# Varying an antibody Fv against a STAS/SEC14 domain-containing protein

The target, a STAS/SEC14 domain-containing protein from an Anaerolineae bacterium: MTEKHHIEWDNLDKTVVLQTYEKGAGKADIYQMADKSAEMLNEVDHTVHLIIIEPVSRSVVSPTELKYLDKKVPPNQGMVMLVGGDKFSEIVKTIGDNLNNKAVANLRFVQTPEEARQYLVDELGVAYP

The starting Fv, numbered sequentially along each chain: VH: EVQLVESGGGLVQPKGSLKLSCAASGFTSDYPSSNWVRQAPGKGLEWVARIRSEYFDYVTYYADSVKDRFTISRDDSQSMLYLQMNNLKTEDTAMYYCVRNPPQYWGQGTSVTVSS VL: DIQMTQSPASLSASVGETVTITCRASGNIQFDLAWFQQKQGKSPQLLVYNANLLADGVPSRFSGSGSGTQYSLKINSLQPEDFGSYYCQHFYGGPLTFGGGTKLEIK

This is the structural model for those sequences.
């Protein structure tokens, strides 16, 4: 099974993590991304924001997956900037079903990764590169 | 240590002018959106003006009560924020704060009193 | 222009109680809301940014919630240092608006 996700630091100061899901990403990619993200955020002592790029294709985000994500969210996770397509309506529905879930507590929807970065710089004082 | 320090306040007559300054030091982030906020004696907080970061081409916004009289500006090379206040009115009397996004740090404020 | 309606205007509570302060926006502000605490004679201090992002150094007994036009600040297990004034502020779109404030007094 080919991994359909990628994670990296988005800036030199390590205050933003870029999470990218490829077309056809499934449940295994969601669990693995959560684990890798928690590992990266635990390497630093400061707040880290997430930019999550979703493809046009649908990804499944079930109550079980949300519970796993909630369990894995480190205390230093900040904003979650969600970029992309068909998942917006499913995530909004899931937020309504899962009050107090840390994985979606600080969620903001944007149209492009550039828009996410601009917001993080302007509103939260993030530095690039 | 992180600091925001306002200056330039004082006593001025109606229709007079003042220029407020805000010096920022100890910050390690880029130059984000910044604001002036005021508080009249015994009253709540009132937003005055905003200037956005370079990413937004330094676009400015003003409260209706100060539009066309006040001008916000910035000098990122010197970590400075300014508020030029012209045609001052008694209702402009307040403590003026500079605030830098995210608004975790506020200065101590500079007092402006507009009185005949 | 988006207006903020903050309630209650004043609130009395005892140490150890839980209180909730609310803000309603006249239009969708998409989590672009901050909460501030101001003690008498002091500068305001950020509590919550982006509706639910706790500012550095703010105790976990504070929490923000909400979406769309309805937002709340909850303070669990009130401490003596929590009494003072509280303000919400939206920053959606460019212009900003503060709520009218809530004075939290010790009962």
């Amino acid at each position: 099974m080919t991994e359909k996700h990628h994670i990296e630091w988005d800036n030199l100061d390590k205050t933003v993590v870029l999470q990218t899901y490829e077309k056809g990403a499934g449940k295994a990619d969601i669990y693995q991304m959560a684990d890798k993200s928690a590992e990266m955020l635990n390497e630093v002592d400061h707040t880290v924001h997430l930019i999550i790029i979703e493809p046009v294709s649908r990804s499944v985000v079930s109550p079980t997956e949300l519970k796993y994500l909630d369990k894995k969210v480190p205390p230093n996770q900040g904003m979650v900037m969600l970029v992309g397509g068909d998942k917006f309506s499913e995530i909004v529905k899931t937020i309504g079903d899962n009050l107090n879930n840390k994985a979606v507590a600080n969620l903001r929807f944007v149209q492009t990764p550039e828009e996410a970065r601009q917001y993080l710089v302007d509103e939260l004082g993030v530095a690039y590169p | 240590e992180v600091q925001l320090v306002e200056s330039g306040g004082g006593l001025v007559q109606p229709k007079g002018s003042l220029k407020l300054s805000c010096a920022a030091s100890g910050f390690t982030s880029d130059y984000p959106s910044s604001n002036w906020v005021r508080q009249a004696p015994g009253k709540g907080l009132e937003w005055v003006a905003r200037i956005r970061s370079e990413y937004f081409d330094y676009v400015t916004y003003y409260a209706d009560s100060v539009k066309d009289r006040f001008t916000i500006s910035r000098d990122d090379s010197q970590s400075m924020l300014y508020l030029q206040m012209n045609n001052l009115k008694t209702e402009d009397t307040a403590m003026y704060y500079c605030v830098r996004n995210p608004p975790q740090y506020w200065g101590q404020g500079t007092s402006v009193t507009v009185s005949s | 222009d988006i207006q903020m309606t903050q309630s209650p205007a004043s609130l009395s509570a005892s140490v150890g109680e839980t209180v909730t302060i609310t803000c309603r926006a006249s239009g969708n502000i998409q989590f672009d809301l901050a909460w501030f605490q101001q003690k008498q004679g002091k500068s305001p201090q950020l509590l919550v940014y982006n509706a639910n992002l706790l500012a550095d150094g703010v105790p976990s007994r504070f929490s923000g919630s909400g979406s769309g036009t309805q937002y709340s600040l909850k303070i669990n297990s009130l401490q003596p240092e929590d009494f003072g004034s509280y303000y919400c502020q939206h920053f959606y779109g460019g212009p900003l608006t503060f709520g009218g404030g809530t004075k939290l007094e010790i009962k």

All structures here are predicted, and every verdict on binding is computed from them rather than measured.

## Trial 1: light-chain L53E

Light-chain L53, in CDR-L2, rests against target loop residues G78 and N106. With glutamate there, the design scores far below the starting Fv, which remains the working design. The complex cannot be placed with confidence, perhaps because a carboxylate is costly to bury where a nonpolar side chain fitted.

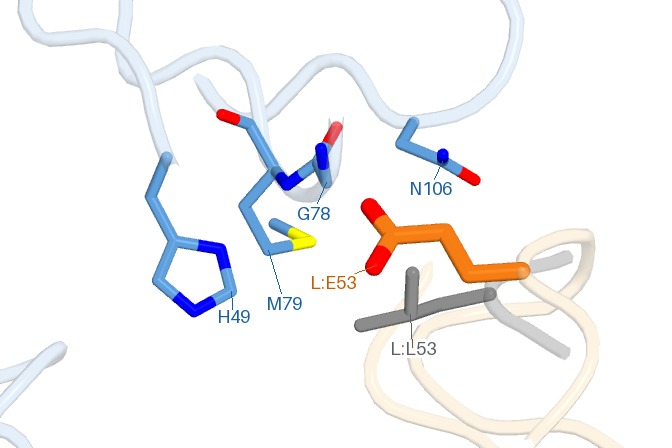
Light-chain L53E overlaid on the earlier pose near target G78, M79 and N106, with the old side chain gray, the new one orange and the target blue. These views use one predicted model apiece and draw its polar contacts as dashes; some don't hold up in repeat predictions, and the text doesn't count them.

## Trial 2: heavy-chain N101G

In CDR-H3, heavy-chain N101 lies against target E123 and hydrogen-bonds to it. Glycine is predicted to be strongly deleterious, and no reliable pose emerges. Removing the amide takes a partner from this helical glutamate and may also loosen the CDR.

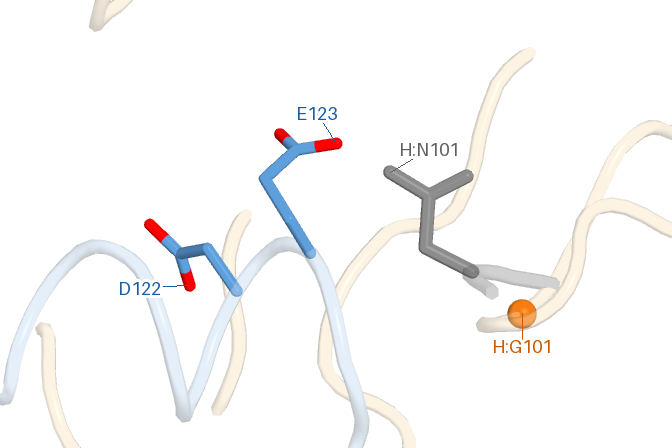
Heavy-chain N101G beside target D122 and E123.

## Trial 3: heavy-chain P102L

The next residue, heavy-chain P102, contacts target L124. Leucine sharply reduces predicted binding and leaves the docking uncertain. Both side chains are nonpolar, so proline's compact shape or its hold on the backbone probably matters.

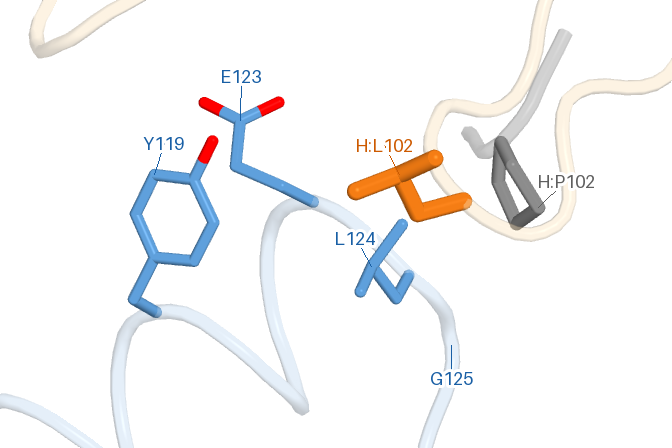
Heavy-chain P102L superimposed on the earlier pose, with target Y119, E123, L124 and G125.

## Trial 4: heavy-chain D30N

Heavy-chain D30, in CDR-H1, touches target A127 and hydrogen-bonds to the backbone of Y128. On changing it to asparagine, the modelled interface improves, and D30N enters the working design. The new residue keeps the A127 contact but bonds to the backbone of target G125 instead. An amide can donate to a backbone carbonyl, as a carboxylate cannot, and shedding a negative charge may help near the target's acidic D122 and E123.

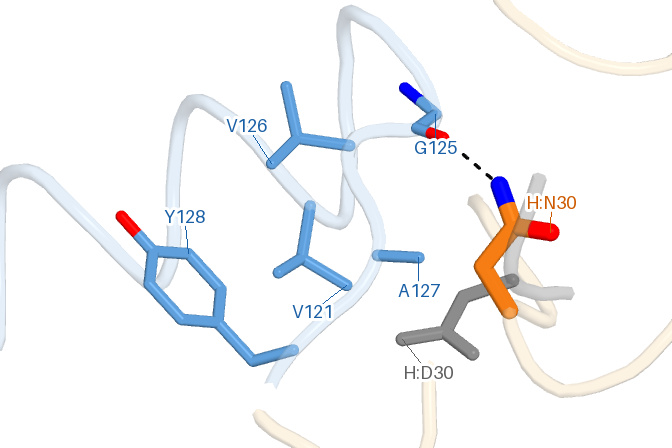
Heavy-chain D30N with target V121 and the stretch from G125 to Y128.

## Trial 5: heavy-chain P102L

Leucine again replaces the heavy-chain proline that meets target L124, now alongside D30N. The variant scores far below the working design and has no dependable pose. The improvement in CDR-H1 does not appear to make CDR-H3 more forgiving.

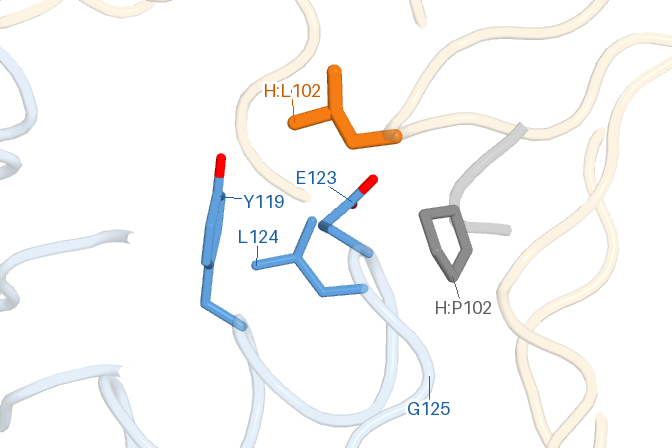
Heavy-chain P102L near target Y119, E123, L124 and G125.

## Trial 6: heavy-chain R50T

Heavy-chain R50, in CDR-H2, forms salt bridges with target D122 and E123. The threonine variant is expected to be a much weaker binder. Its position on the target is unresolved, but a short, neutral side chain is unlikely to reach or compensate these neighbouring carboxylates.

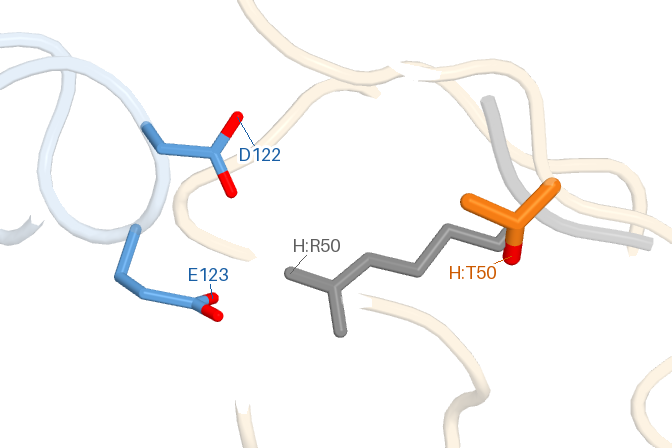
Heavy-chain R50T mapped onto the earlier pose beside target D122 and E123.

## Trial 7: heavy-chain P32G

In CDR-H1, heavy-chain P32 sits against target D122 and G125, where a helix gives way to a loop. With glycine, the modelled interface deteriorates severely, leaving no trustworthy placement. The change removes a contact surface and frees the backbone, which could unsettle the bond from neighbouring heavy-chain S33 to target D122.

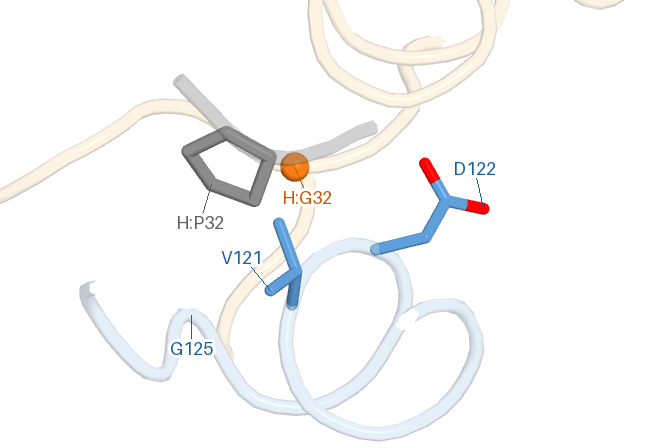
Heavy-chain P32G with target V121, D122 and G125.

## Trial 8: light-chain F31L

Light-chain F31, in CDR-L1, leans on target K93 in the working design. Leucine greatly improves predicted binding, so F31L is carried forward with heavy-chain D30N.

The leucine contacts target N106 instead, and its neighbours gain too. Light-chain Q30 now lies against target R108 and hydrogen-bonds to the backbone of F109, while light-chain D32 adds packing against target Y119. The smaller side chain plausibly lets the whole CDR settle against the target strand carrying R108 and F109.

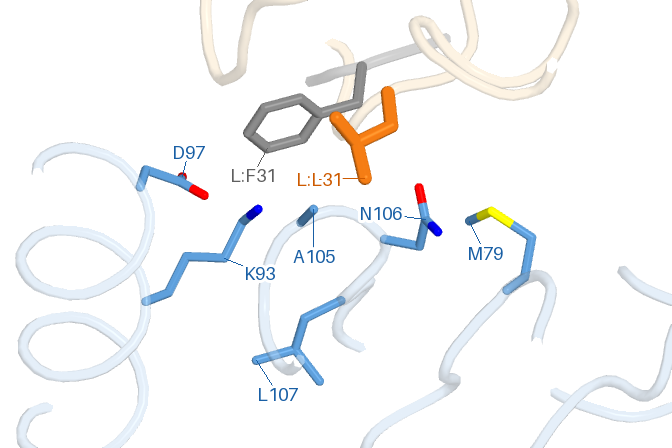
Light-chain F31L among target residues including K93, D97, N106 and L107.

## Trial 9: heavy-chain P102L

Heavy-chain P102, which contacts target L124, is changed to leucine with both retained changes present. This is predicted to be highly deleterious, and the pose is again uncertain. The same result in three backgrounds suggests a local requirement for proline's shape or rigidity.

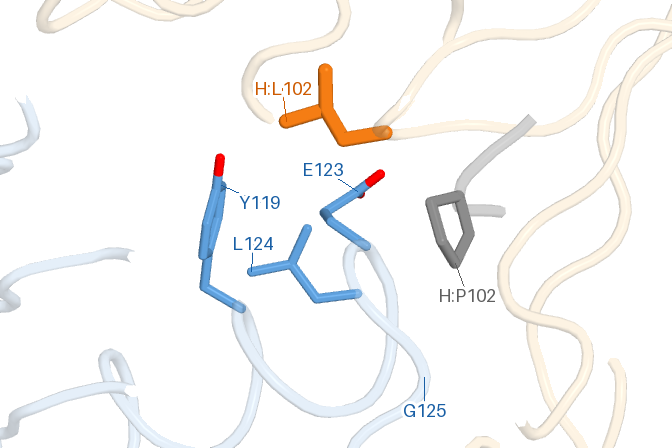
Heavy-chain P102L shown with target Y119, E123, L124 and G125.

## Trial 10: heavy-chain S33A

Heavy-chain S33, in CDR-H1, touches target D122 and shares a backbone-to-backbone hydrogen bond with it. The alanine variant scores below the working design. It keeps both interactions and adds another backbone bond to D122, although heavy-chain R52 no longer packs against that aspartate. The hydroxyl may help organize the surrounding side chains, but the contacts do not fully explain the decline.

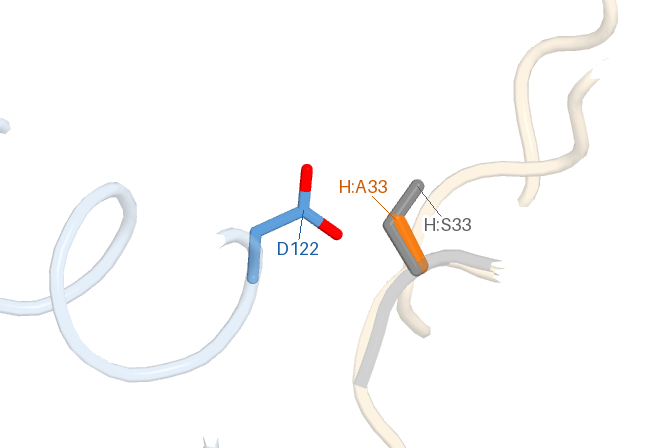
Heavy-chain S33A next to target D122.

## Trial 11: heavy-chain N101G

Glycine is tried again at heavy-chain N101, the hydrogen-bonding partner of target E123, this time with both retained changes. Predicted binding is greatly reduced, and the Fv finds no convincing orientation. The gains elsewhere seem unable to offset a missing amide or a looser CDR-H3.

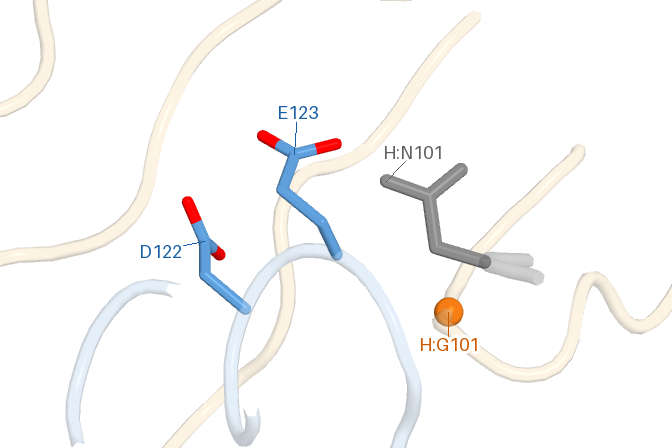
Heavy-chain N101G near target D122 and E123.

## Trial 12: light-chain L96W

Light-chain L96, in CDR-L3, has no consistent contact with the target. Tryptophan here is expected to give a far weaker binder. It makes no steady contact either, but the interface shifts around it. Light-chain Y92 and G93 pick up target R108 and E123 respectively, and heavy-chain N30 bonds to the backbone of target V126. Meanwhile, heavy-chain R52 loses its packing on target D122, and heavy-chain Y55 leaves target R117 and V121. This position typically lies between the variable domains, so a bulky ring may disturb their pairing.

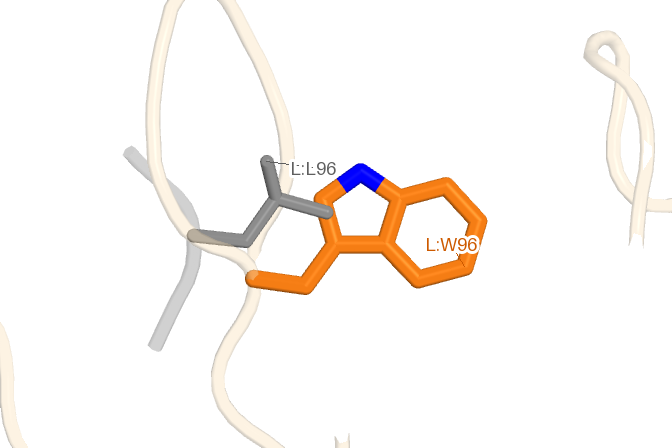
Light-chain L96W, with no target residue close enough to draw.

## Trial 13: light-chain F91L

Also in CDR-L3, light-chain F91 presses against target E123. The modelled interface deteriorates markedly with leucine, which has no lasting target contact. Light-chain N50 gains a hydrogen bond to target R108, but light-chain Q30 loses its packing there and its bond to target F109, and heavy-chain Y55 loses target R117. The aromatic ring probably supplies the reach needed to cover the glutamate and steady the Fv.

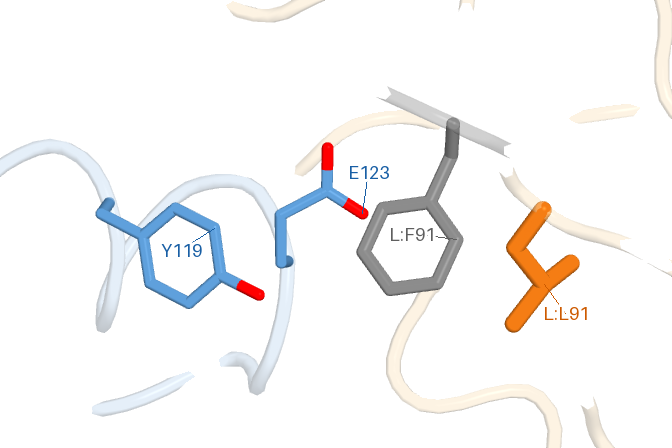
Light-chain F91L with target Y119 and E123.

## Trial 14: heavy-chain D57N

Heavy-chain D57, in CDR-H2, does not regularly touch the target. Asparagine is predicted to be neutral, and the working design keeps aspartate. The amide finds no partner on the target either, which may be why this swap lacks the benefit it had at heavy-chain position 30.

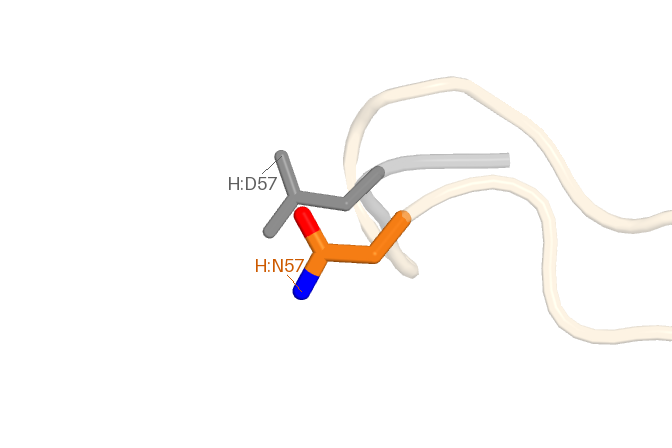
Heavy-chain D57N, with no target residue near enough to show.

## Trial 15: light-chain N50R

In CDR-L2, light-chain N50 contacts target M79 and hydrogen-bonds to Y119. With arginine, the design scores far below the working design. The M79 contact survives, but the Y119 bond goes, and the new positive charge sits close to target R108. Light-chain Q30, L31 and L53 lose their packing against target R108, N106 and G78 respectively. Repulsion and extra bulk likely push this side of the interface apart.

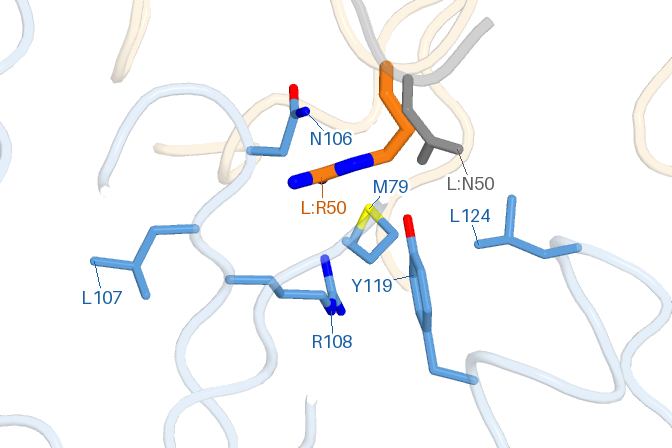
Light-chain N50R among target residues including M79, R108 and Y119.

## Trial 16: heavy-chain R52K

Heavy-chain R52, in CDR-H2, lies against target D122 and forms salt bridges with both D122 and E123. Lysine leaves predicted binding essentially unchanged, and arginine stays in the working design. The lysine keeps the D122 packing but neither salt bridge. Nearby positive charge may be enough here, with heavy-chain R50 still pairing with both acids.

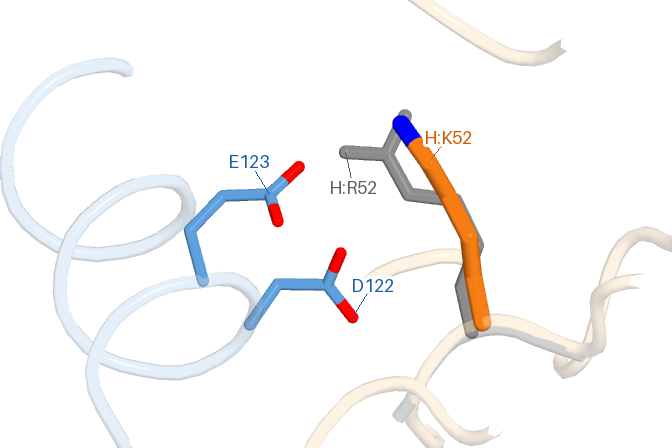
Heavy-chain R52K beside target D122 and E123.

## The resulting design

The best design combines heavy-chain D30N with light-chain F31L. It scores far above the starting Fv, although confidence in its modelled interface is only moderate.

Its sequence: VH: EVQLVESGGGLVQPKGSLKLSCAASGFTSNYPSSNWVRQAPGKGLEWVARIRSEYFDYVTYYADSVKDRFTISRDDSQSMLYLQMNNLKTEDTAMYYCVRNPPQYWGQGTSVTVSS VL: DIQMTQSPASLSASVGETVTITCRASGNIQLDLAWFQQKQGKSPQLLVYNANLLADGVPSRFSGSGSGTQYSLKINSLQPEDFGSYYCQHFYGGPLTFGGGTKLEIK

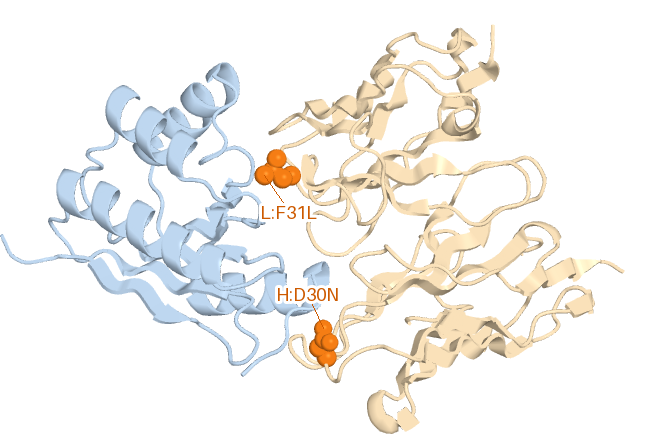
The whole complex, with the target pale blue, the Fv pale orange and the side chains that differ from the start as orange spheres.

## What this target wants from a binder

The predictions centre on the helix end bearing target D122, E123 and L124. Around it they favor arginine at heavy-chain 50, a basic residue at 52, serine at 33, asparagine at 101 and prolines at 32 and 102, together with an aromatic ring at light-chain 91. A neutral amide at heavy-chain 30 suits the target loop that follows. Heavy-chain Y55 and F56 also cover the helix, and S53 bonds to target D122, though none was varied.

Around target M79, N106, R108 and Y119, the predictions favor modestly sized side chains: leucine at light-chain 31 and 53, and asparagine at 50. The untested light-chain D32 supplies the countercharge to target R108. The models argue against positive charge beside that arginine, an acid at light-chain 53, glycine at heavy-chain 32 or 101, leucine at heavy-chain 102, and extra bulk at light-chain 96, even though that position does not steadily touch the target.